A tryptophan, set in a helix among tyrosine, phenylalanine and leucine side chains, is the landmark of this site on a DUF29 domain-containing protein from Niveispirillum. Glutamates and arginines border the hydrophobic surface, and a loop runs along one edge. The design facing it is a helical minibinder of 65 residues.

Target sequence: MMDTILYERDFHAWALEQASALRKLAEERVNLPLDLPHLIEEVEYLANNELDVVEGNLTQVILHLLKLEWSAEVQPRRHWRAETAAFRANAHRRLRRSPTVRGRIDLASLYDDARRQLSEASPEIGQSLSDEPPYTLDQVLDRDWFPANRLGISDEH

Starting binder: SGEYDDEIDRLFERLFRRFSKYVKDDDERREIVAEIISLLMSGDTKALLEFLQKVLEKLERERRR

Backbone model:
């Protein structure tokens, strides 16, 4: 009953608060129920899953933005832009439910993952990629933002 | 603590030992966990028992297809 507003406004934050409350209950040696540690683990899993879903989608956004910036291929660009839009939509949908996730996104790690994936598919591009993330989190999340192509390829936008 | 406490413990263990196998849908997991926490914190052990029984019965039906 208490915290129903937080559950609806920010599930990630609500779940973290529940895990903390349950750990305190366990420390006070309440005799009910027997399987409190497993409940705590499940609540923590749910909290972390909010972040994992956002980060998984944003890794794909970064990968596709890198392809759009670096690839010489013209034919797949419309498909990559459409997929980028879908991944951004998925990330935004989850962030609406769990807005505090945004402050926990590890952009450098997501870039490292995207860079590794691209390097496996296109070693020449991989060798040219910066060690530092080339896009800000705001750019990654911006539904209207795409990088310029380094070879001058245009999508008529 | 009586008869309800022992059965709650058994149902809790049965559910949470295999929760990831029983409940694959994230929204369903979220809703079940939230209701369990609400009932636990309210102290309504009869309602908690009834909810656990209902959840497990539903999940057993879905496994049989």
């Amino acid at each position: 009953m208490m915290d129903t507003i937080l559950y609806e406004r920010d599930f990630h934050a609500w779940a973290l608060e529940q895990a903390s409350a349950l750990r305190k209950l366990a420390e006070e040696r309440v005799n009910l129920p027997l399987d409190l540690p497993h409940l705590i683990e499940e609540v923590e899993y749910l909290a972390n899953n909010e972040l994992d879903v956002v980060e998984g989608n944003l890794t794909q956004v970064i990968l596709h933005l890198l392809k759009l910036e670096w690839s010489a291929e013209v034919q797949p660009r419309r498909h990559w832009r459409a997929e980028t839009a879908a991944f951004r939509a998925n990330a935004h949908r989850r962030l609406r439910r769990s807005p505090t996730v945004r402050g926990r996104i590890d952009l450098a790690s997501l870039y490292d993952d995207a860079r590794r994936q691209l390097s496996e598919a296109s070693p020449e591009i991989g060798q040219s990629l910066s060690d530092e993330p080339p896009y800000t989190l705001d750019q990654v999340l911006d539904r209207d933002w795409f990088p310029a192509n380094r070879l001058g390829i245009s999508d008529e936008h | 603590s009586g008869e309800y406490d022992d059965e709650i413990d058994r149902l809790f263990e049965r559910l949470f030992r295999r929760f990831s196998k029983y409940v694959k849908d994230d929204d369903e997991r979220r809703e079940i966990v939230a209701e369990i926490i609400s009932l636990l914190m309210s102290g309504d052990t009869k309602a908690l028992l009834e909810f656990l029984q209902k959840v497990l019965e539903k999940l057993e039906r879905e496994r049989r297809r």

At the start, the binder's first helix lays F12, F16 and F19 along target D35, L39 and E42. Its second helix brings V33, A34, I37 and M41 to the hydrophobic surface around target W14, while binder D26, D27, R29 and R30 make polar contacts. Every structure here is a prediction, and every outcome is computed from the modelled interface, not measured. Each candidate is compared with the parent, the best design up to that point.

## An isomer at position 37

What happens when binder I37 becomes leucine, I37->L? Predicted binding is reduced. The isoleucine, on the second helix, rests against target Q18, L22 and L39, and leucine keeps these neighbors while also reaching W14. The contacts alone do not explain the loss, though isoleucine's branching may fit this surface better.

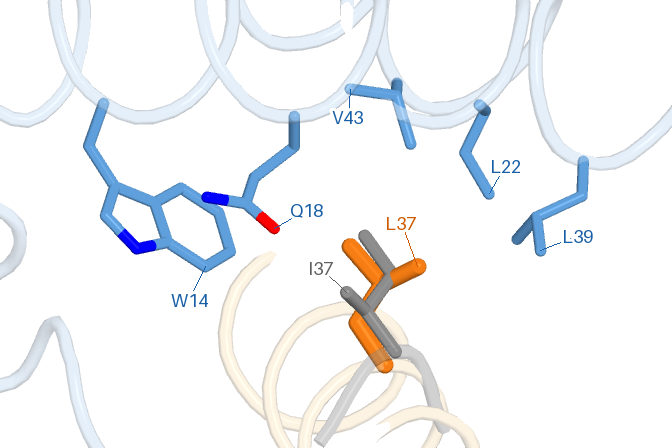
Binder I37->L, with the old side chain in gray, the new one in orange, and target W14, Q18, L22, L39 and V43 in blue. Here and below, any dashes link polar atoms that lie close in one sampled model; a bond that most other predictions lack is treated as absent in the text.

## Histidine and methionine

How does the second helix take R30->H with L40->M? The pair is predicted to be neutral, so the parent stays. Binder R30 hydrogen-bonds to target Y7 and lies against F11 and the like-charged R97. Histidine instead contacts target Y7, F11 and L46 and hydrogen-bonds to R97, while methionine settles among target leucines that binder L40 mostly just grazes. Any gain may be offset at binder D26, which loses its hydrogen bond to target N49 and sits near the negative E50.

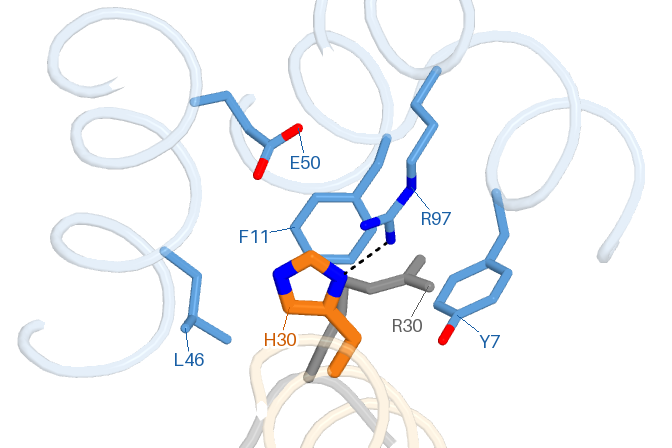
Binder R30->H among target Y7, F11, L46, E50 and R97.

## The middle of the second helix

Suppose the binder receives V33->Q and A34->V: what follows? The result is computed to be strongly unfavorable. In the parent, V33 meets target L46, and A34 meets the rings of target Y7 and W14. The candidate cannot be placed reliably, so its contacts are unknown. A polar amide on a hydrophobic surface, or crowding against the rings, could be responsible.

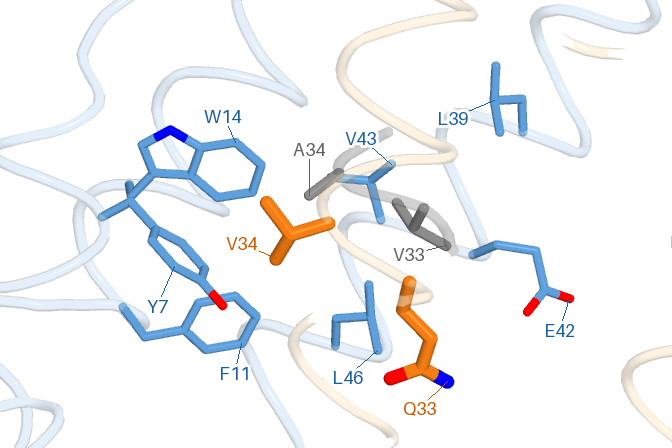
Binder V33->Q and A34->V with target Y7, F11, W14, L39 and L46.

## An aliphatic residue on each helix

What about D9->L on the first helix and A34->I on the second? Predicted binding is greatly reduced. Binder D9 only brushes target P33 and L34, whereas A34 lies directly against target Y7 and W14. Again no trustworthy complex emerges. Both candidates that enlarge the alanine fare badly, suggesting little room there, although neither changes it alone.

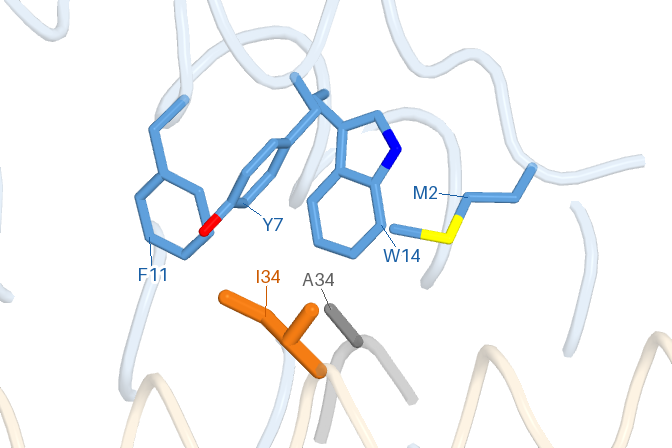
Binder A34->I beside target M2, Y7, F11 and W14.

## Moving a glutamate

Do E13->M and F16->E, both on the first helix, help or hurt? They are expected to hurt badly. Binder F16 normally covers target L39 and E42, and binder E13 skims target D35. The candidate docks differently, with neither new residue holding a contact. Replacing an aromatic ring with a carboxylate beside target E42 plausibly both removes packing and adds repulsion.

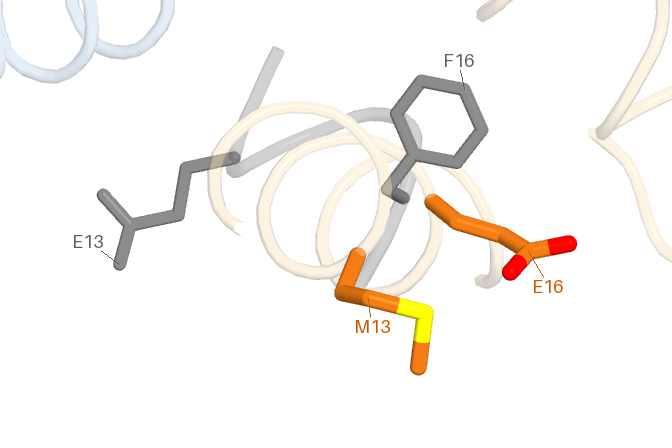
Binder F16->E and E13->M, with the old binder laid onto the new pose.

## Serine and isoleucine

What comes of removing two charges from the second helix, through D26->S and R30->I? This candidate is inferior by the score. Serine is barely within reach of target N49, to which binder D26 hydrogen-bonds. Isoleucine lies against target Y7, F11 and L46 but cannot make the arginine's hydrogen bond to Y7. Relieving the repulsion with target R97 apparently does not repay these losses.

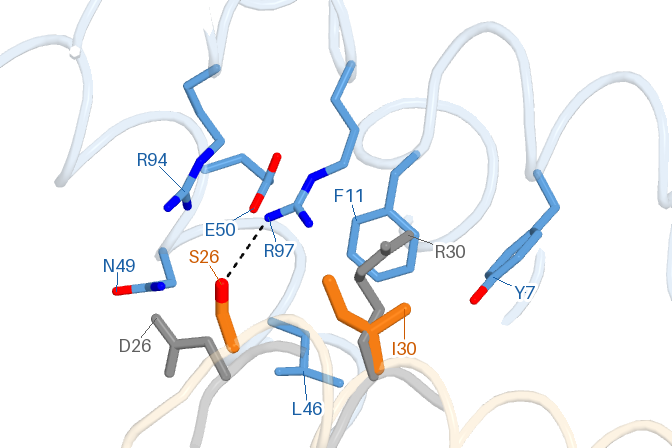
Binder D26->S and R30->I with target Y7, F11, L46, N49, R94 and R97.

## A pair of lysines

How do E13->K and R29->K, one on each helix, compare with the parent? Predicted binding is essentially unchanged, and neither is kept. Binder K13 makes fuller contact with target D35. Binder K29 gives up the arginine's salt bridge to target E42 and its contact with Y45, leaning on L46 instead. The effects may cancel, or both may be small.

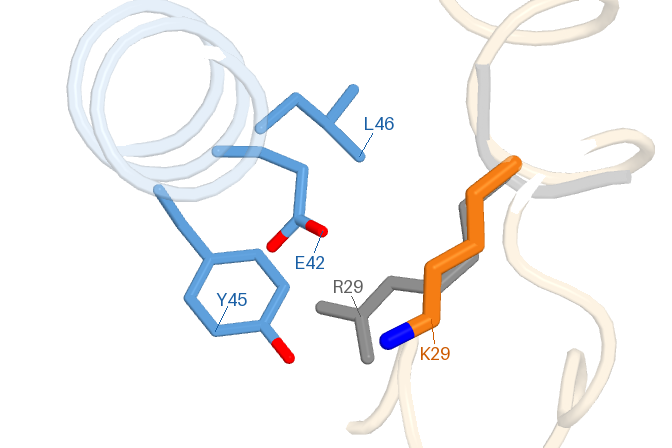
Binder R29->K near target E42, Y45 and L46.

## Asparagine and glutamate

What if the binder takes E13->N together with D26->E? Predicted binding is improved, and this candidate becomes the parent. Binder N13 sits against target D35 without the former negative charge. On the second helix, E26 keeps the hydrogen bond to target N49 and, being one carbon longer, adds a salt bridge to R94. Either mutation could supply the gain.

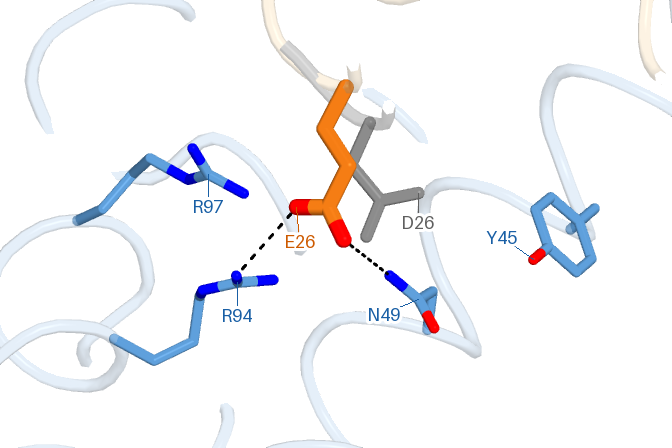
Binder D26->E with target Y45, N49, R94 and R97.

## Tyrosine and glycine

Where do R30->Y and A34->G, a helical turn apart, take the new parent? They are predicted to be severely deleterious. The parent's R30 lies against target F11 and R97, and its A34 against target Y7 and W14, but the candidate finds no dependable placement. Glycine removes the contacting methyl group and tends to loosen helices, while tyrosine adds a rigid ring. Their effects cannot be separated here.

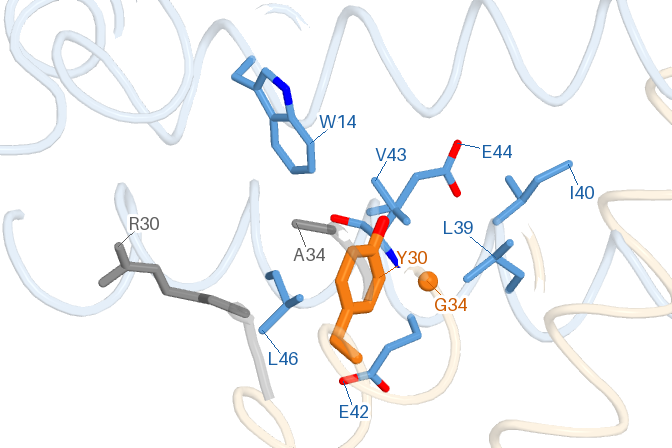
Binder R30->Y and A34->G, laid onto the earlier design's pose, with target W14, L39, E42, V43 and L46.

## Aromatics at positions 19 and 40

What is the effect of enlarging two binder residues, F19->Y and L40->W? It is computed to be highly unfavorable. Tyrosine adds a hydrogen bond to target E42, and tryptophan spreads over target L22, L25, L32, L34 and L36, where leucine made only glancing contact. However, binder I37 loses target L22, and binder M41 loses both A21 and L22. The large ring seems to gain its contacts at its neighbors' expense.

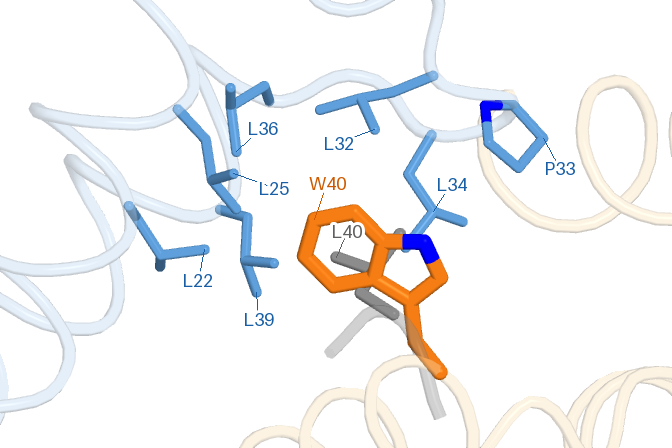
Binder L40->W among target L22, L25, L32, L34, L36 and L39.

## Tyrosine at position 40

And how does L40->Y fare alone? It is far inferior by the score. Binder L40 sits at the fringe of target L22, L34, L36 and L39, and with tyrosine the binding arrangement becomes uncertain. Here a single mutation is responsible. Together with the tryptophan candidate, it suggests that a bulky aromatic fits this leucine cluster poorly.

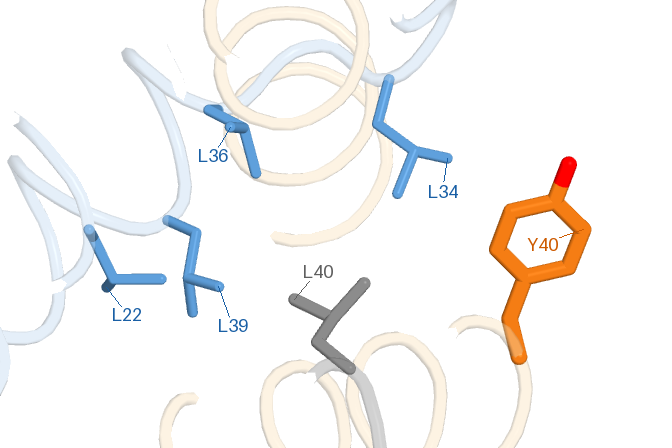
Binder L40->Y, laid onto the earlier design's pose, with target L22, L34, L36 and L39.

## Leucine and threonine

What do F19->L on the first helix and I36->T on the second do together? They leave predicted binding about the same, and the parent stands. Leucine touches target E42 as phenylalanine does, and neither residue at binder position 36 holds a lasting contact. Binder D9 picks up target L34, to no evident net benefit.

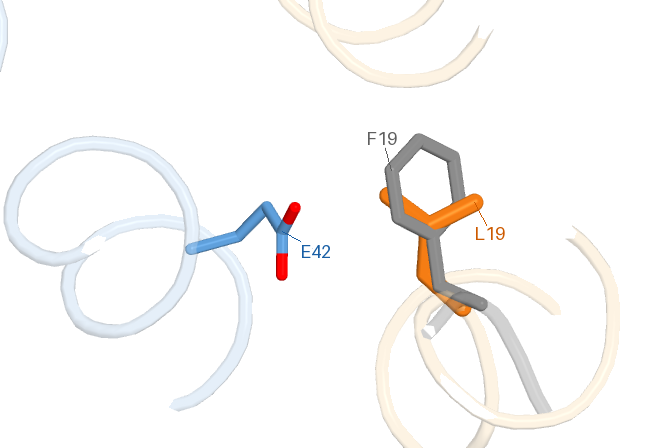
Binder F19->L beside target E42.

## Along the first helix

How does F19->L do when its partner is D9->S? This combination is expected to hurt. Serine keeps the aspartate's contact with target P33 and adds a hydrogen bond to its backbone. Binder L19 still meets target E42, and binder R30 gains contact with target Y7. These contacts offer no explanation for the decline.

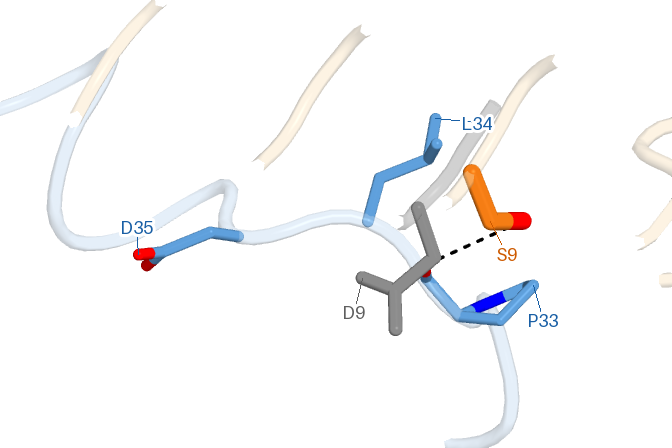
Binder D9->S with target P33, L34 and D35.

## Position 36 by itself

What does I36->T do with binder F19 left in place? It is predicted to be beneficial and joins the parent. Threonine just grazes target L39, where isoleucine has no stable contact, and binder M41 now reaches target L25. A subtle reseating of the second helix may be the cause. Since the same mutation gives no gain alongside F19->L, that leucine probably carries a cost.

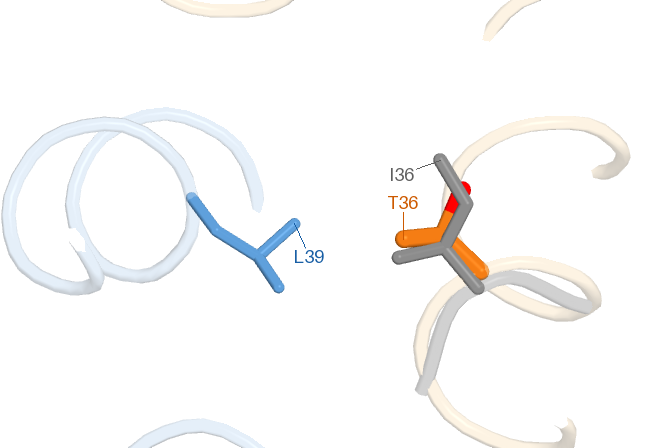
Binder I36->T near target L39.

## Positions 12 and 30

What happens with F12->N on the first helix and R30->K on the second? Predicted binding is sharply reduced. The parent's F12 rests on target L34 and L39, while its R30 hydrogen-bonds to target Y7 and lies along F11, L46 and R97. The candidate adopts another orientation, in which neither replacement stays in touch with the target. Loss of a hydrophobic anchor is one plausible cause.

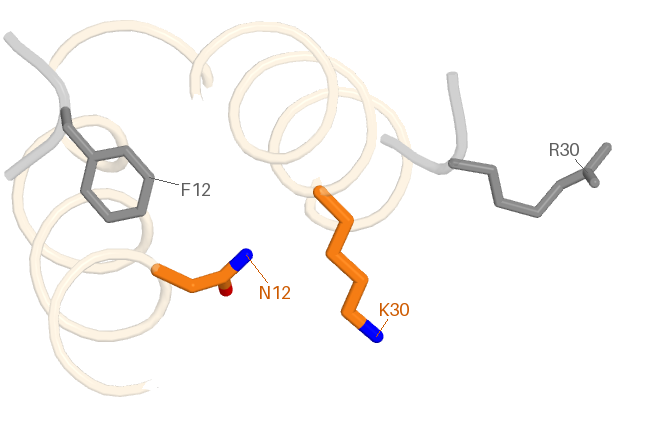
Binder F12->N and R30->K, with the old binder laid onto the new pose.

## Positions 9 and 30

And if R30->K is paired with D9->V? The pair is computed to be favorable, and both mutations are carried forward. Valine retains the contact with target P33, a reasonable partner for a nonpolar side chain. Lysine keeps target F11 and L46 and forms a salt bridge with E50, though it lacks the hydrogen bond to Y7 and lies near the positive R94 and R97. Binder E26 also loses its hydrogen bond to target N49. The credit cannot be divided, but lysine's acceptance here points to F12->N as the previous candidate's problem.

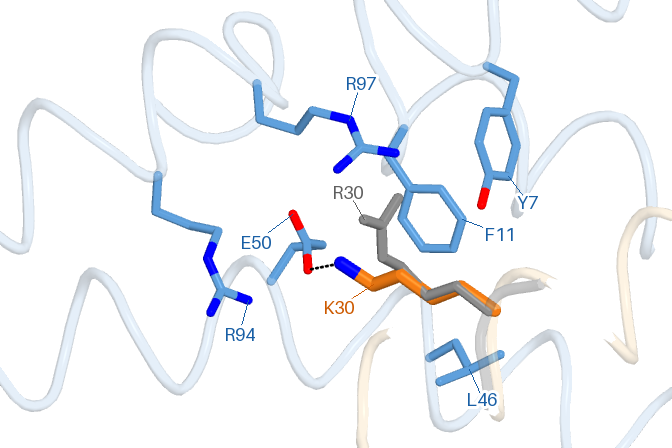
Binder R30->K among target Y7, F11, L46, E50, R94 and R97.

## Positions 12 and 17

How does this parent respond to F12->N with R17->E, both on the first helix? The mutations are predicted to be deleterious. Asparagine loses the phenylalanine's hold on target L34, D35 and L39, while glutamate rests on target H38, which arginine only skims. Binder Y4, N13 and M41 each lose a contact. Gains elsewhere, including a salt bridge from binder D27 to target R97, apparently fall short.

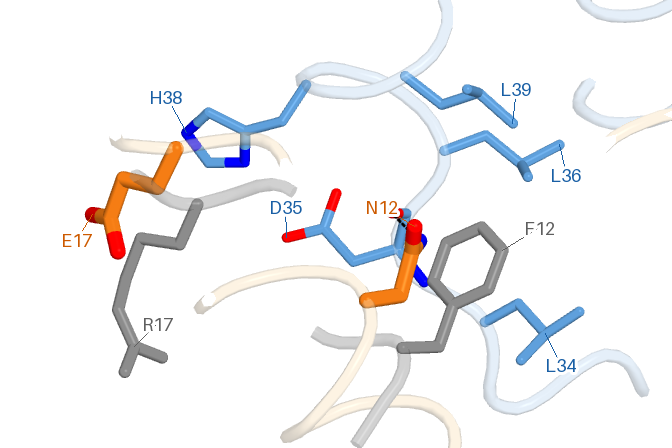
Binder F12->N and R17->E with target L34, D35, L36, H38 and L39.

## Positions 4 and 17

What if R17->E comes instead with Y4->L, in the binder's opening loop? Predicted binding is about level, so the parent is retained. Leucine keeps the tyrosine's contact with target L34 but not L32, and binder E17 remains as peripheral to target D35 and H38 as the arginine. This again implicates the loss of binder F12 in the preceding result.

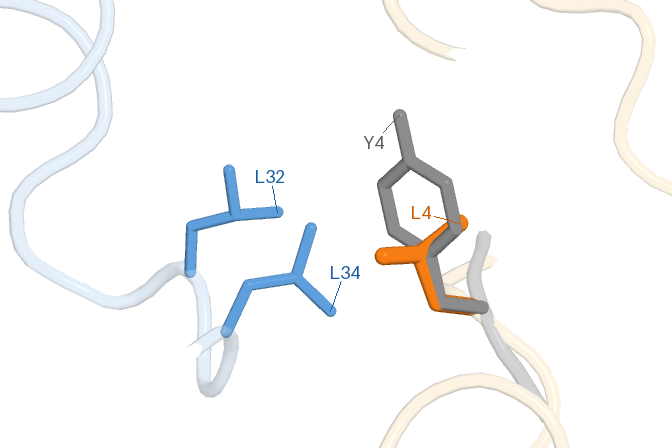
Binder Y4->L beside target L32 and L34.

## Glutamine and leucine

What follows from E3->Q in the binder's loop and R29->L in its second helix? The candidate is inferior by the score. Binder E3 forms a salt bridge with the target's own R29, and glutamine loses it. Binder R29 pairs with target E42 and lies against Y45, whereas leucine meets L46. Although binder E26 regains its hydrogen bond to target N49, losing both charge pairs probably outweighs that.

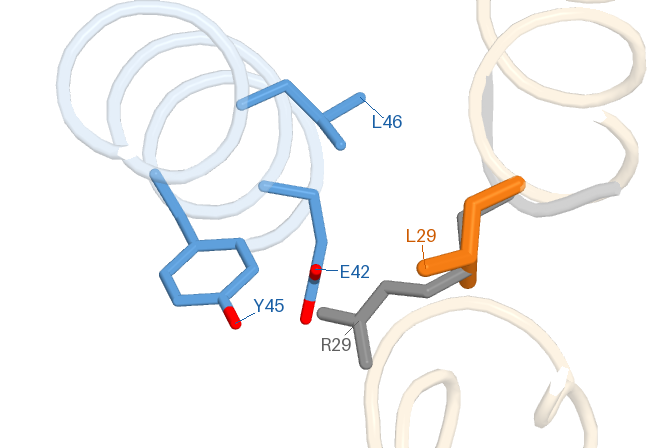
Binder R29->L with target E42, Y45 and L46.

## What the target asks of a binder

The best design carries D9->V, E13->N, D26->E, R30->K and I36->T. Its predicted binding is greatly improved over the start, and its interface is modelled with confidence.

Final binder: SGEYDDEIVRLFNRLFRRFSKYVKDEDERKEIVAETISLLMSGDTKALLEFLQKVLEKLERERRR

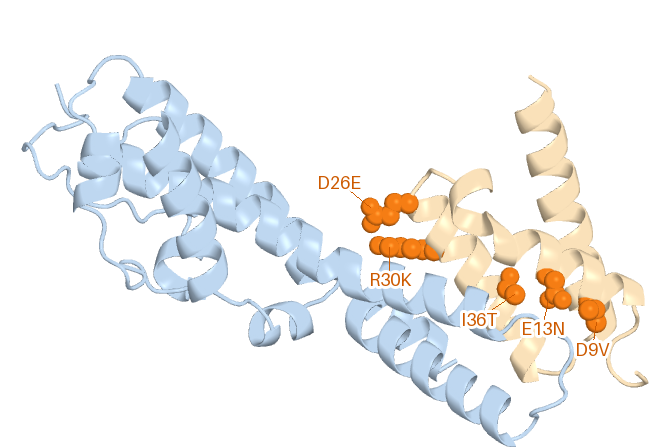
The final complex, with the target in pale blue, the binder in pale orange, and side chains that differ from the start as orange spheres.

The predictions favor a closely fitted hydrophobic center. On the binder's first helix, that means phenylalanines at 12, 16 and 19, running from target L34 past L39 to E42, with the strongest case for F12. On the second, it means V33 against target L39 and L46, a small alanine at 34 against target Y7 and W14, and I37 and M41 around target L22. Much of this is inferred from paired mutations, but the preferences for isoleucine over leucine at 37, and threonine over isoleucine at 36, come from single changes.

Around that center, the predictions favor uncharged binder V9 and N13 beside the target loop from P33 to D35, and complementary charges elsewhere. Binder E26 pairs with target R94, binder K30 with target E50, binder R29 with target E42, and binder E3 with target R29.

They disfavor candidates with glycine or a branched residue at binder position 34, a large aromatic at 40, or polar replacements at 12, 16 or 33, as well as those that strip charged partners from the rim. Added contacts alone are a poor guide on this surface, where the favored designs preserve the central packing and adjust its edges.